A binder at this site has to cover exposed leucines on a helix, accommodate the charged side chains around them, and satisfy the backbone hydrogen bonds of a neighbouring strand. The target is a short-chain dehydrogenase from Nostocales, possibly a single domain of it, and the binder is a nanobody. All structures and outcomes here are computed predictions, not measurements.

Target sequence: MNSQKVAIITAASRSIGAGCARELAAQGYKVSLLARSKSILELALELSGIATQGSITNFRDLQQLVETTLANFGRIDAVVNSFGDPPRPDLLSISDEMWIENFEMLFLSVVRIARLVTEPMRH

Starting nanobody: QVQLQESGGGLVQAGGSLRLSCAASGSISSDDAYGWYRQAPGKEREFVAGITSDGGTTYADSVKGRFTISRDNAKNTVYLQMNSLKPEDTAVYYCAVAQYRLRPSGNSILLGYKYWGQGTQVTVSS

Numbering runs sequentially along each chain, with no antibody scheme. At the start, binder residues A33, F47, L110 and Y113 surround target L45, while the backbones of binder S108 and L110 pair with target Q53 and A51. Each mutant is made from the best design so far, called the reference, and compared with it.

Problem: What does G112A do in CDR3?

Solution: It is predicted to be neutral, and the reference stays. Binder G112 only grazes target G49, I50 and N72. The added methyl group reaches target F73, without evident benefit.

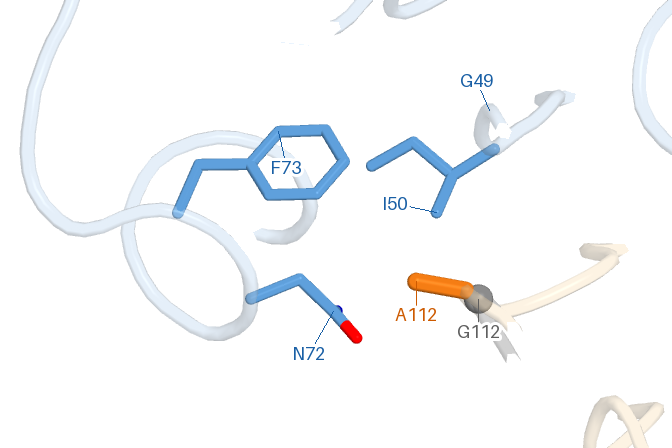
G112A with target G49, I50, N72 and F73, showing the old side chain in gray, the new in orange and target residues in blue. Here and below, any dashes link polar atoms that lie close in one sampled model; the text follows the consensus of the predictions, so the two can differ.

Problem: How does I109P/L111F fare in the same loop?

Solution: It scores far below the reference. Binder I109 originally rests on target Q64, and L111 brushes target I50, T68 and N72, but the mutant cannot be placed reliably. Proline may distort the backbone between the strand-pairing residues, although this mutant does not separate the edits.

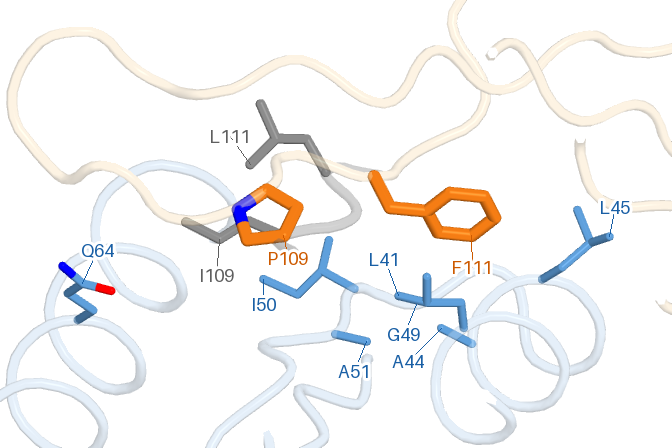
I109P/L111F with target L41, A44, L45, G49, I50, A51 and Q64.

Problem: What follows from G56H/G112L, in CDR2 and CDR3?

Solution: The mutant is far less likely to bind, by the model. Binder G56 lies at the fringe of target E42, and G112 near target G49, I50 and N72. With both enlarged, no dependable arrangement emerges. Crowding or backbone strain could be responsible, though position 112 does accept alanine.

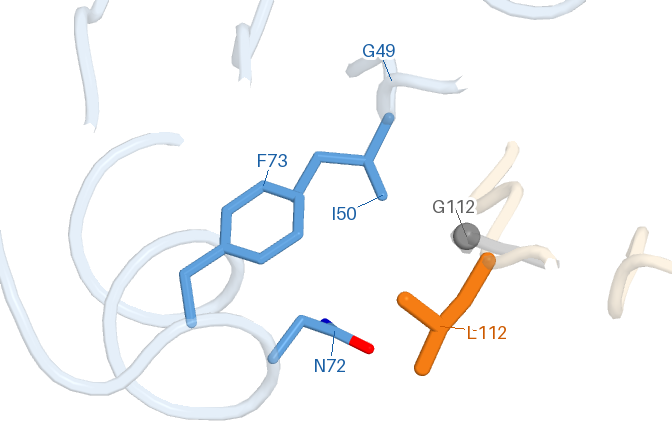
G112L with target G49, I50, N72 and F73.

Problem: How does the model respond to S108L/Y113W in CDR3?

Solution: The modelled interaction gets stronger, and this mutant becomes the reference. Binder L108 keeps the backbone pairing with target Q53, adds a further hydrogen bond to it, and lies against target L41. Binder W113, like the tyrosine, contacts target L45 and S48 and hydrogen-bonds to the L45 backbone. Elsewhere, binder K114 gains a hydrogen bond to target N72, binder L110 meets target A51, and binder T58 shifts its packing from target E42 to E46. Covering more nonpolar surface plausibly helps, but neither edit can take sole credit.

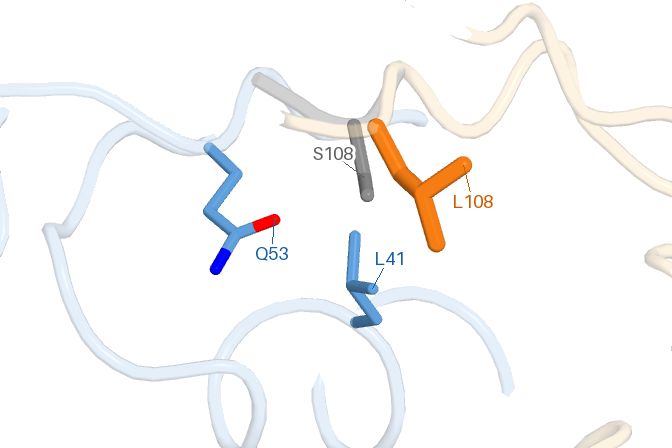
S108L with target L41 and Q53.

Problem: Does S53G in CDR2 make a difference?

Solution: The mutant scores level with the reference and is not kept. Neither serine nor glycine makes a lasting contact with the target.

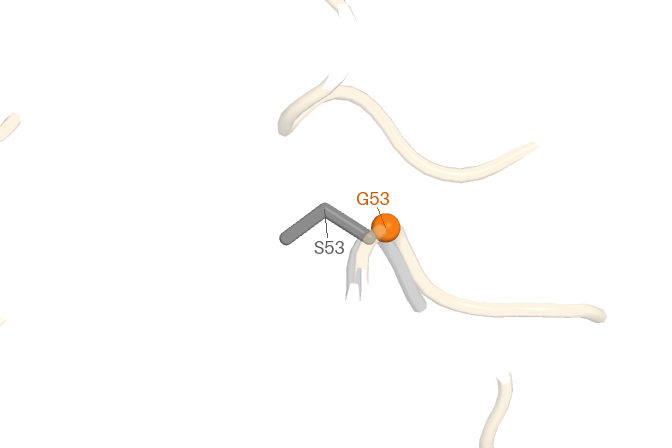
S53G, with no target residue near enough to draw.

Problem: What happens when L102R puts a charge into CDR3?

Solution: The edit is predicted to be beneficial and joins the reference. Neither side chain engages the target steadily, so the contacts do not explain the gain.

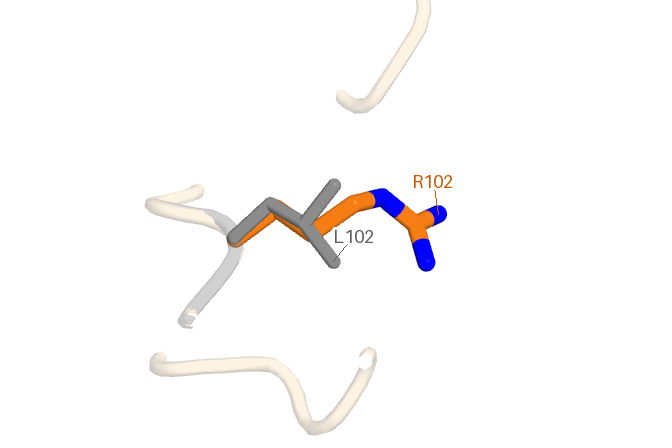
L102R, with no target residue near enough to draw.

Problem: How does R103K/K114L, also in CDR3, compare?

Solution: The modelled interaction gets weaker. Binder K103 retains arginine's salt bridge to target D61 and its contact with Q64, and adds hydrogen bonds to target Q64 and the Q53 backbone. Binder L114, however, cannot make lysine's hydrogen bond to target N72, which may account for the loss.

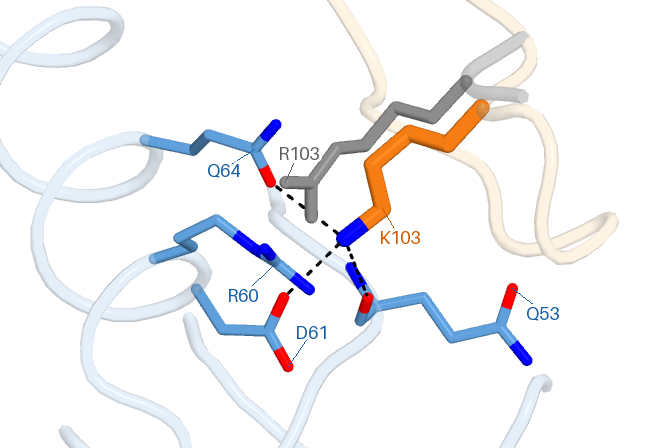
R103K with target Q53, R60, D61 and Q64.

Problem: What does an aromatic ring do in CDR3, through L111Y?

Solution: This mutant scores below the reference. Where leucine skims target I50, T68 and N72, tyrosine settles against T68. Binder L110 gains target L41 but loses I50, and binder K114 loses its hydrogen bond to target N72. The ring seems to win its contact at its neighbours' expense.

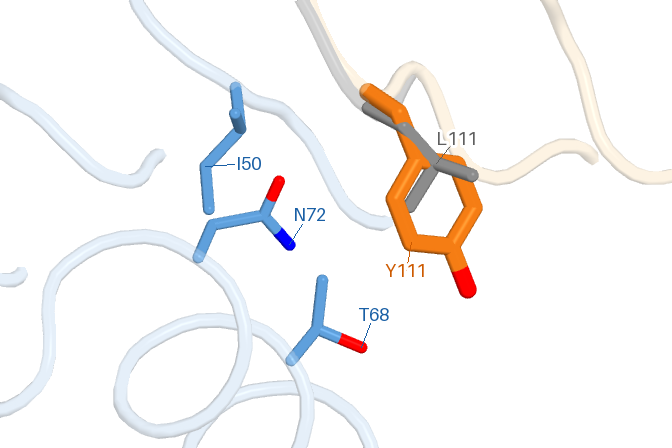
L111Y with target I50, T68 and N72.

Problem: And L111F, the same ring without the hydroxyl?

Solution: It too is predicted to be deleterious. Phenylalanine reaches target T68, while binder L110 loses contact with target I50 and A51. Both rings disturb L110, suggesting that the trouble is their bulk.

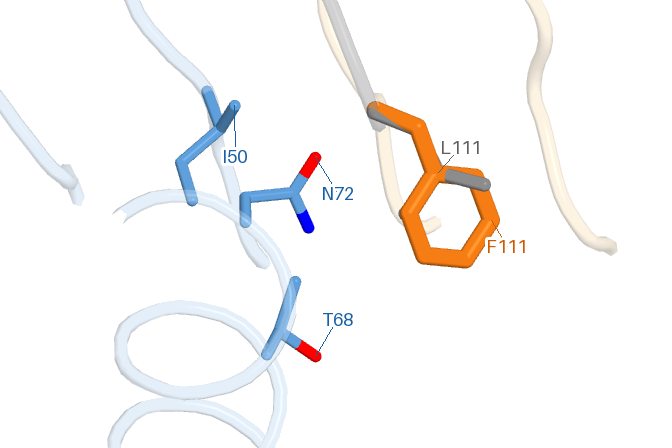
L111F with target I50, T68 and N72.

Problem: What does R103K do alone?

Solution: The modelled interaction is essentially unchanged, so arginine stays. Lysine preserves the salt bridge to target D61 and trades packing against target Q64 for a hydrogen bond to the Q53 backbone, while binder I109 gains target T52. This points to K114L as the likely cause of the earlier pair's decline.

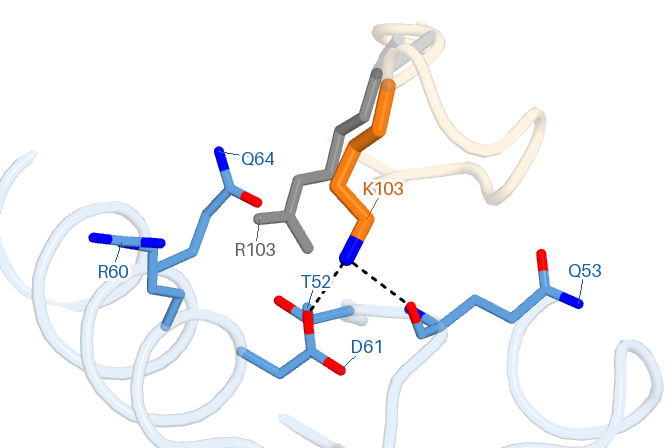
R103K with target T52, Q53, R60, D61 and Q64.

Problem: How do the smaller CDR3 side chains of L111V/W113L fare?

Solution: By the model, the mutant is less likely to bind. Binder V111 remains at the margin of the interface. Binder L113 still touches target S48 but gives up tryptophan's packing and hydrogen bond with target L45. Binder L110 also loses target L45 and I50, and framework Y37 loses a hydrogen bond to target S48. Uncovering L45 is a plausible cause, though the edits are not tested apart.

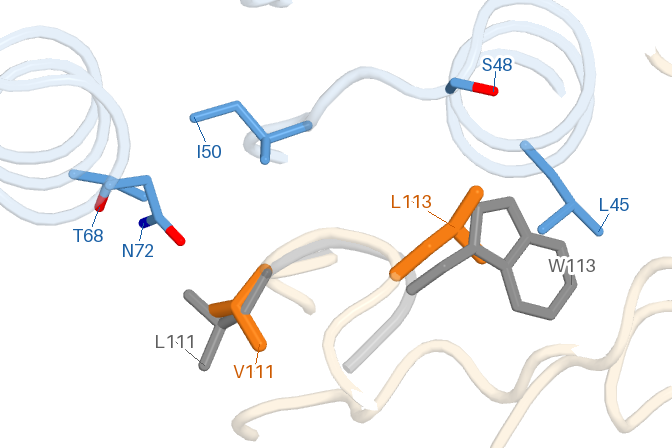
L111V/W113L with target L45, S48, I50, T68 and N72.

Problem: What comes of A33I/Y100W, which enlarges residues in CDR1 and CDR3?

Solution: The modelled interaction gets much weaker. Binder I33 contacts target L45 as alanine does, but W100 loses tyrosine's contact with target L41, and binder L110 comes away from target I50. Either larger residue may fit poorly beside the helix; the contacts alone hardly explain so large a drop.

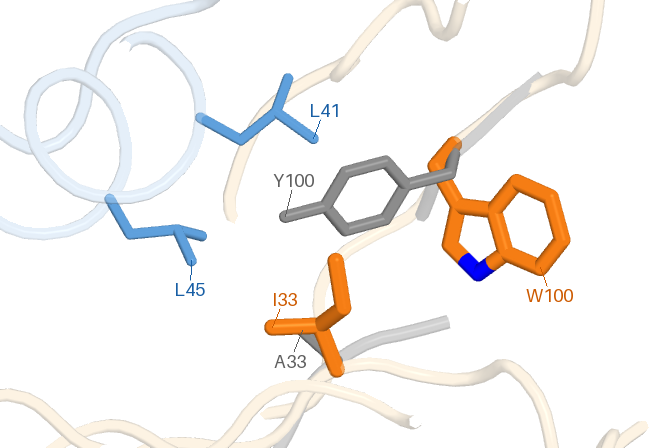
A33I/Y100W with target L41 and L45.

Problem: What is the effect of T58V/Y100I, in CDR2 and CDR3?

Solution: It scores above the reference and replaces it. Binder T58 only brushes target E42 and E46, whereas valine sits against both, presumably along their hydrocarbon stems. Binder I100 largely withdraws from target L41, while binder L110 picks up L41 and releases target A51. Closer packing along the helix may explain the gain, with each edit's share unknown.

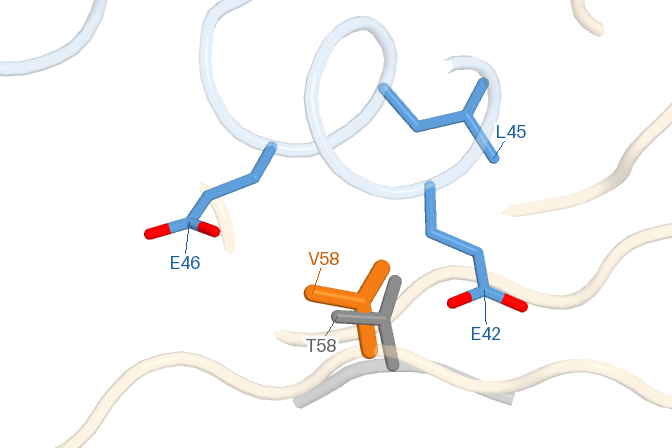
T58V with target E42, L45 and E46.

Problem: Does N107H in CDR3 change the prediction?

Solution: It scores about the same, and the reference stands. Histidine lies against target Q53 just as asparagine does.

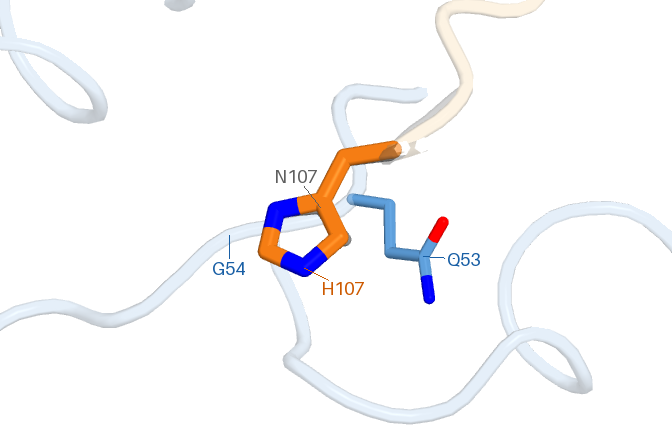
N107H with target Q53 and G54.

Problem: What about V58A/N107R, in CDR2 and CDR3?

Solution: The pair is predicted to be neutral and is not carried forward. Binder A58 keeps target E42 but loses E46, while binder R107 keeps target Q53 and adds a salt bridge to D61. The changes may cancel, or both may matter little.

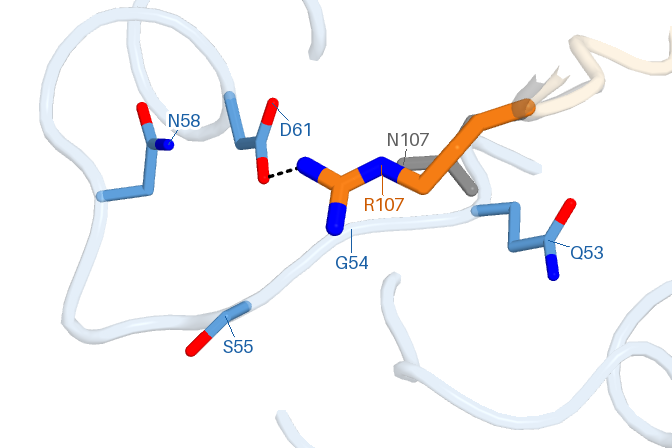
N107R with target Q53, G54, S55, N58 and D61.

Problem: How does D54G/L108Q, in those same loops, compare?

Solution: The mutant is about as likely to bind, by the model, and the reference is retained. Glycine removes binder D54's salt bridge to target K38, while binder Q108 reproduces leucine's contacts with target L41 and Q53. The bridge may be dispensable, and reach may matter more than a nonpolar tip at position 108.

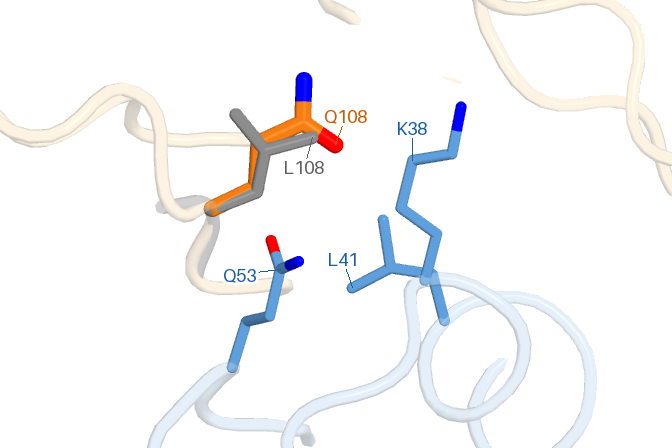
L108Q with target K38, L41 and Q53.

The best design carries T58V/Y100I/L102R/S108L/Y113W. It scores far above the start, and its interface is predicted with confidence.

Final nanobody: QVQLQESGGGLVQAGGSLRLSCAASGSISSDDAYGWYRQAPGKEREFVAGITSDGGTVYADSVKGRFTISRDNAKNTVYLQMNSLKPEDTAVYYCAVAQIRRRPSGNLILLGWKYWGQGTQVTVSS

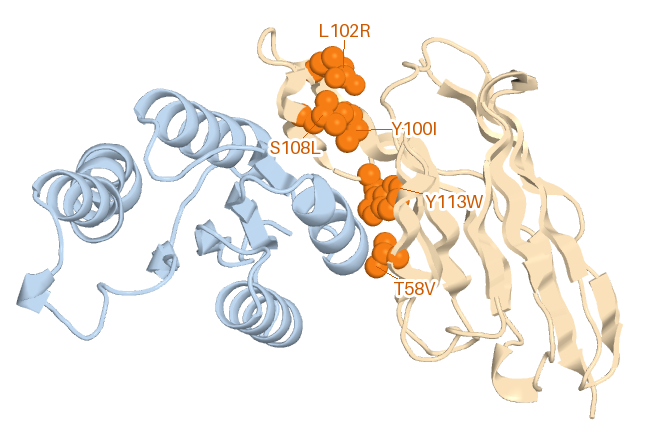
The final complex, with the target in pale blue, the binder in pale orange and side chains that differ from the start as orange spheres.

The predictions favor a binder that pairs with the target strand while covering the helix beside it. Binder positions 108 and 110 supply backbone hydrogen bonds to target Q53 and A51, along with side chains long enough to reach target L41. Binder A33, F47, L110 and a hydrogen-bonding aromatic at 113 enclose target L45, and a compact valine at 58 suits target E42 and E46.

At the polar edges, the predictions favor arginine or lysine at binder 103 for target D61, and lysine at binder 114 for target N72. Arginine is also preferred to leucine at binder 102, without a contact to explain it. They argue against aromatic rings at binder 111, and against the combinations that put proline at 109, enlarge both 56 and 112, enlarge both 33 and 100, or shrink both 111 and 113.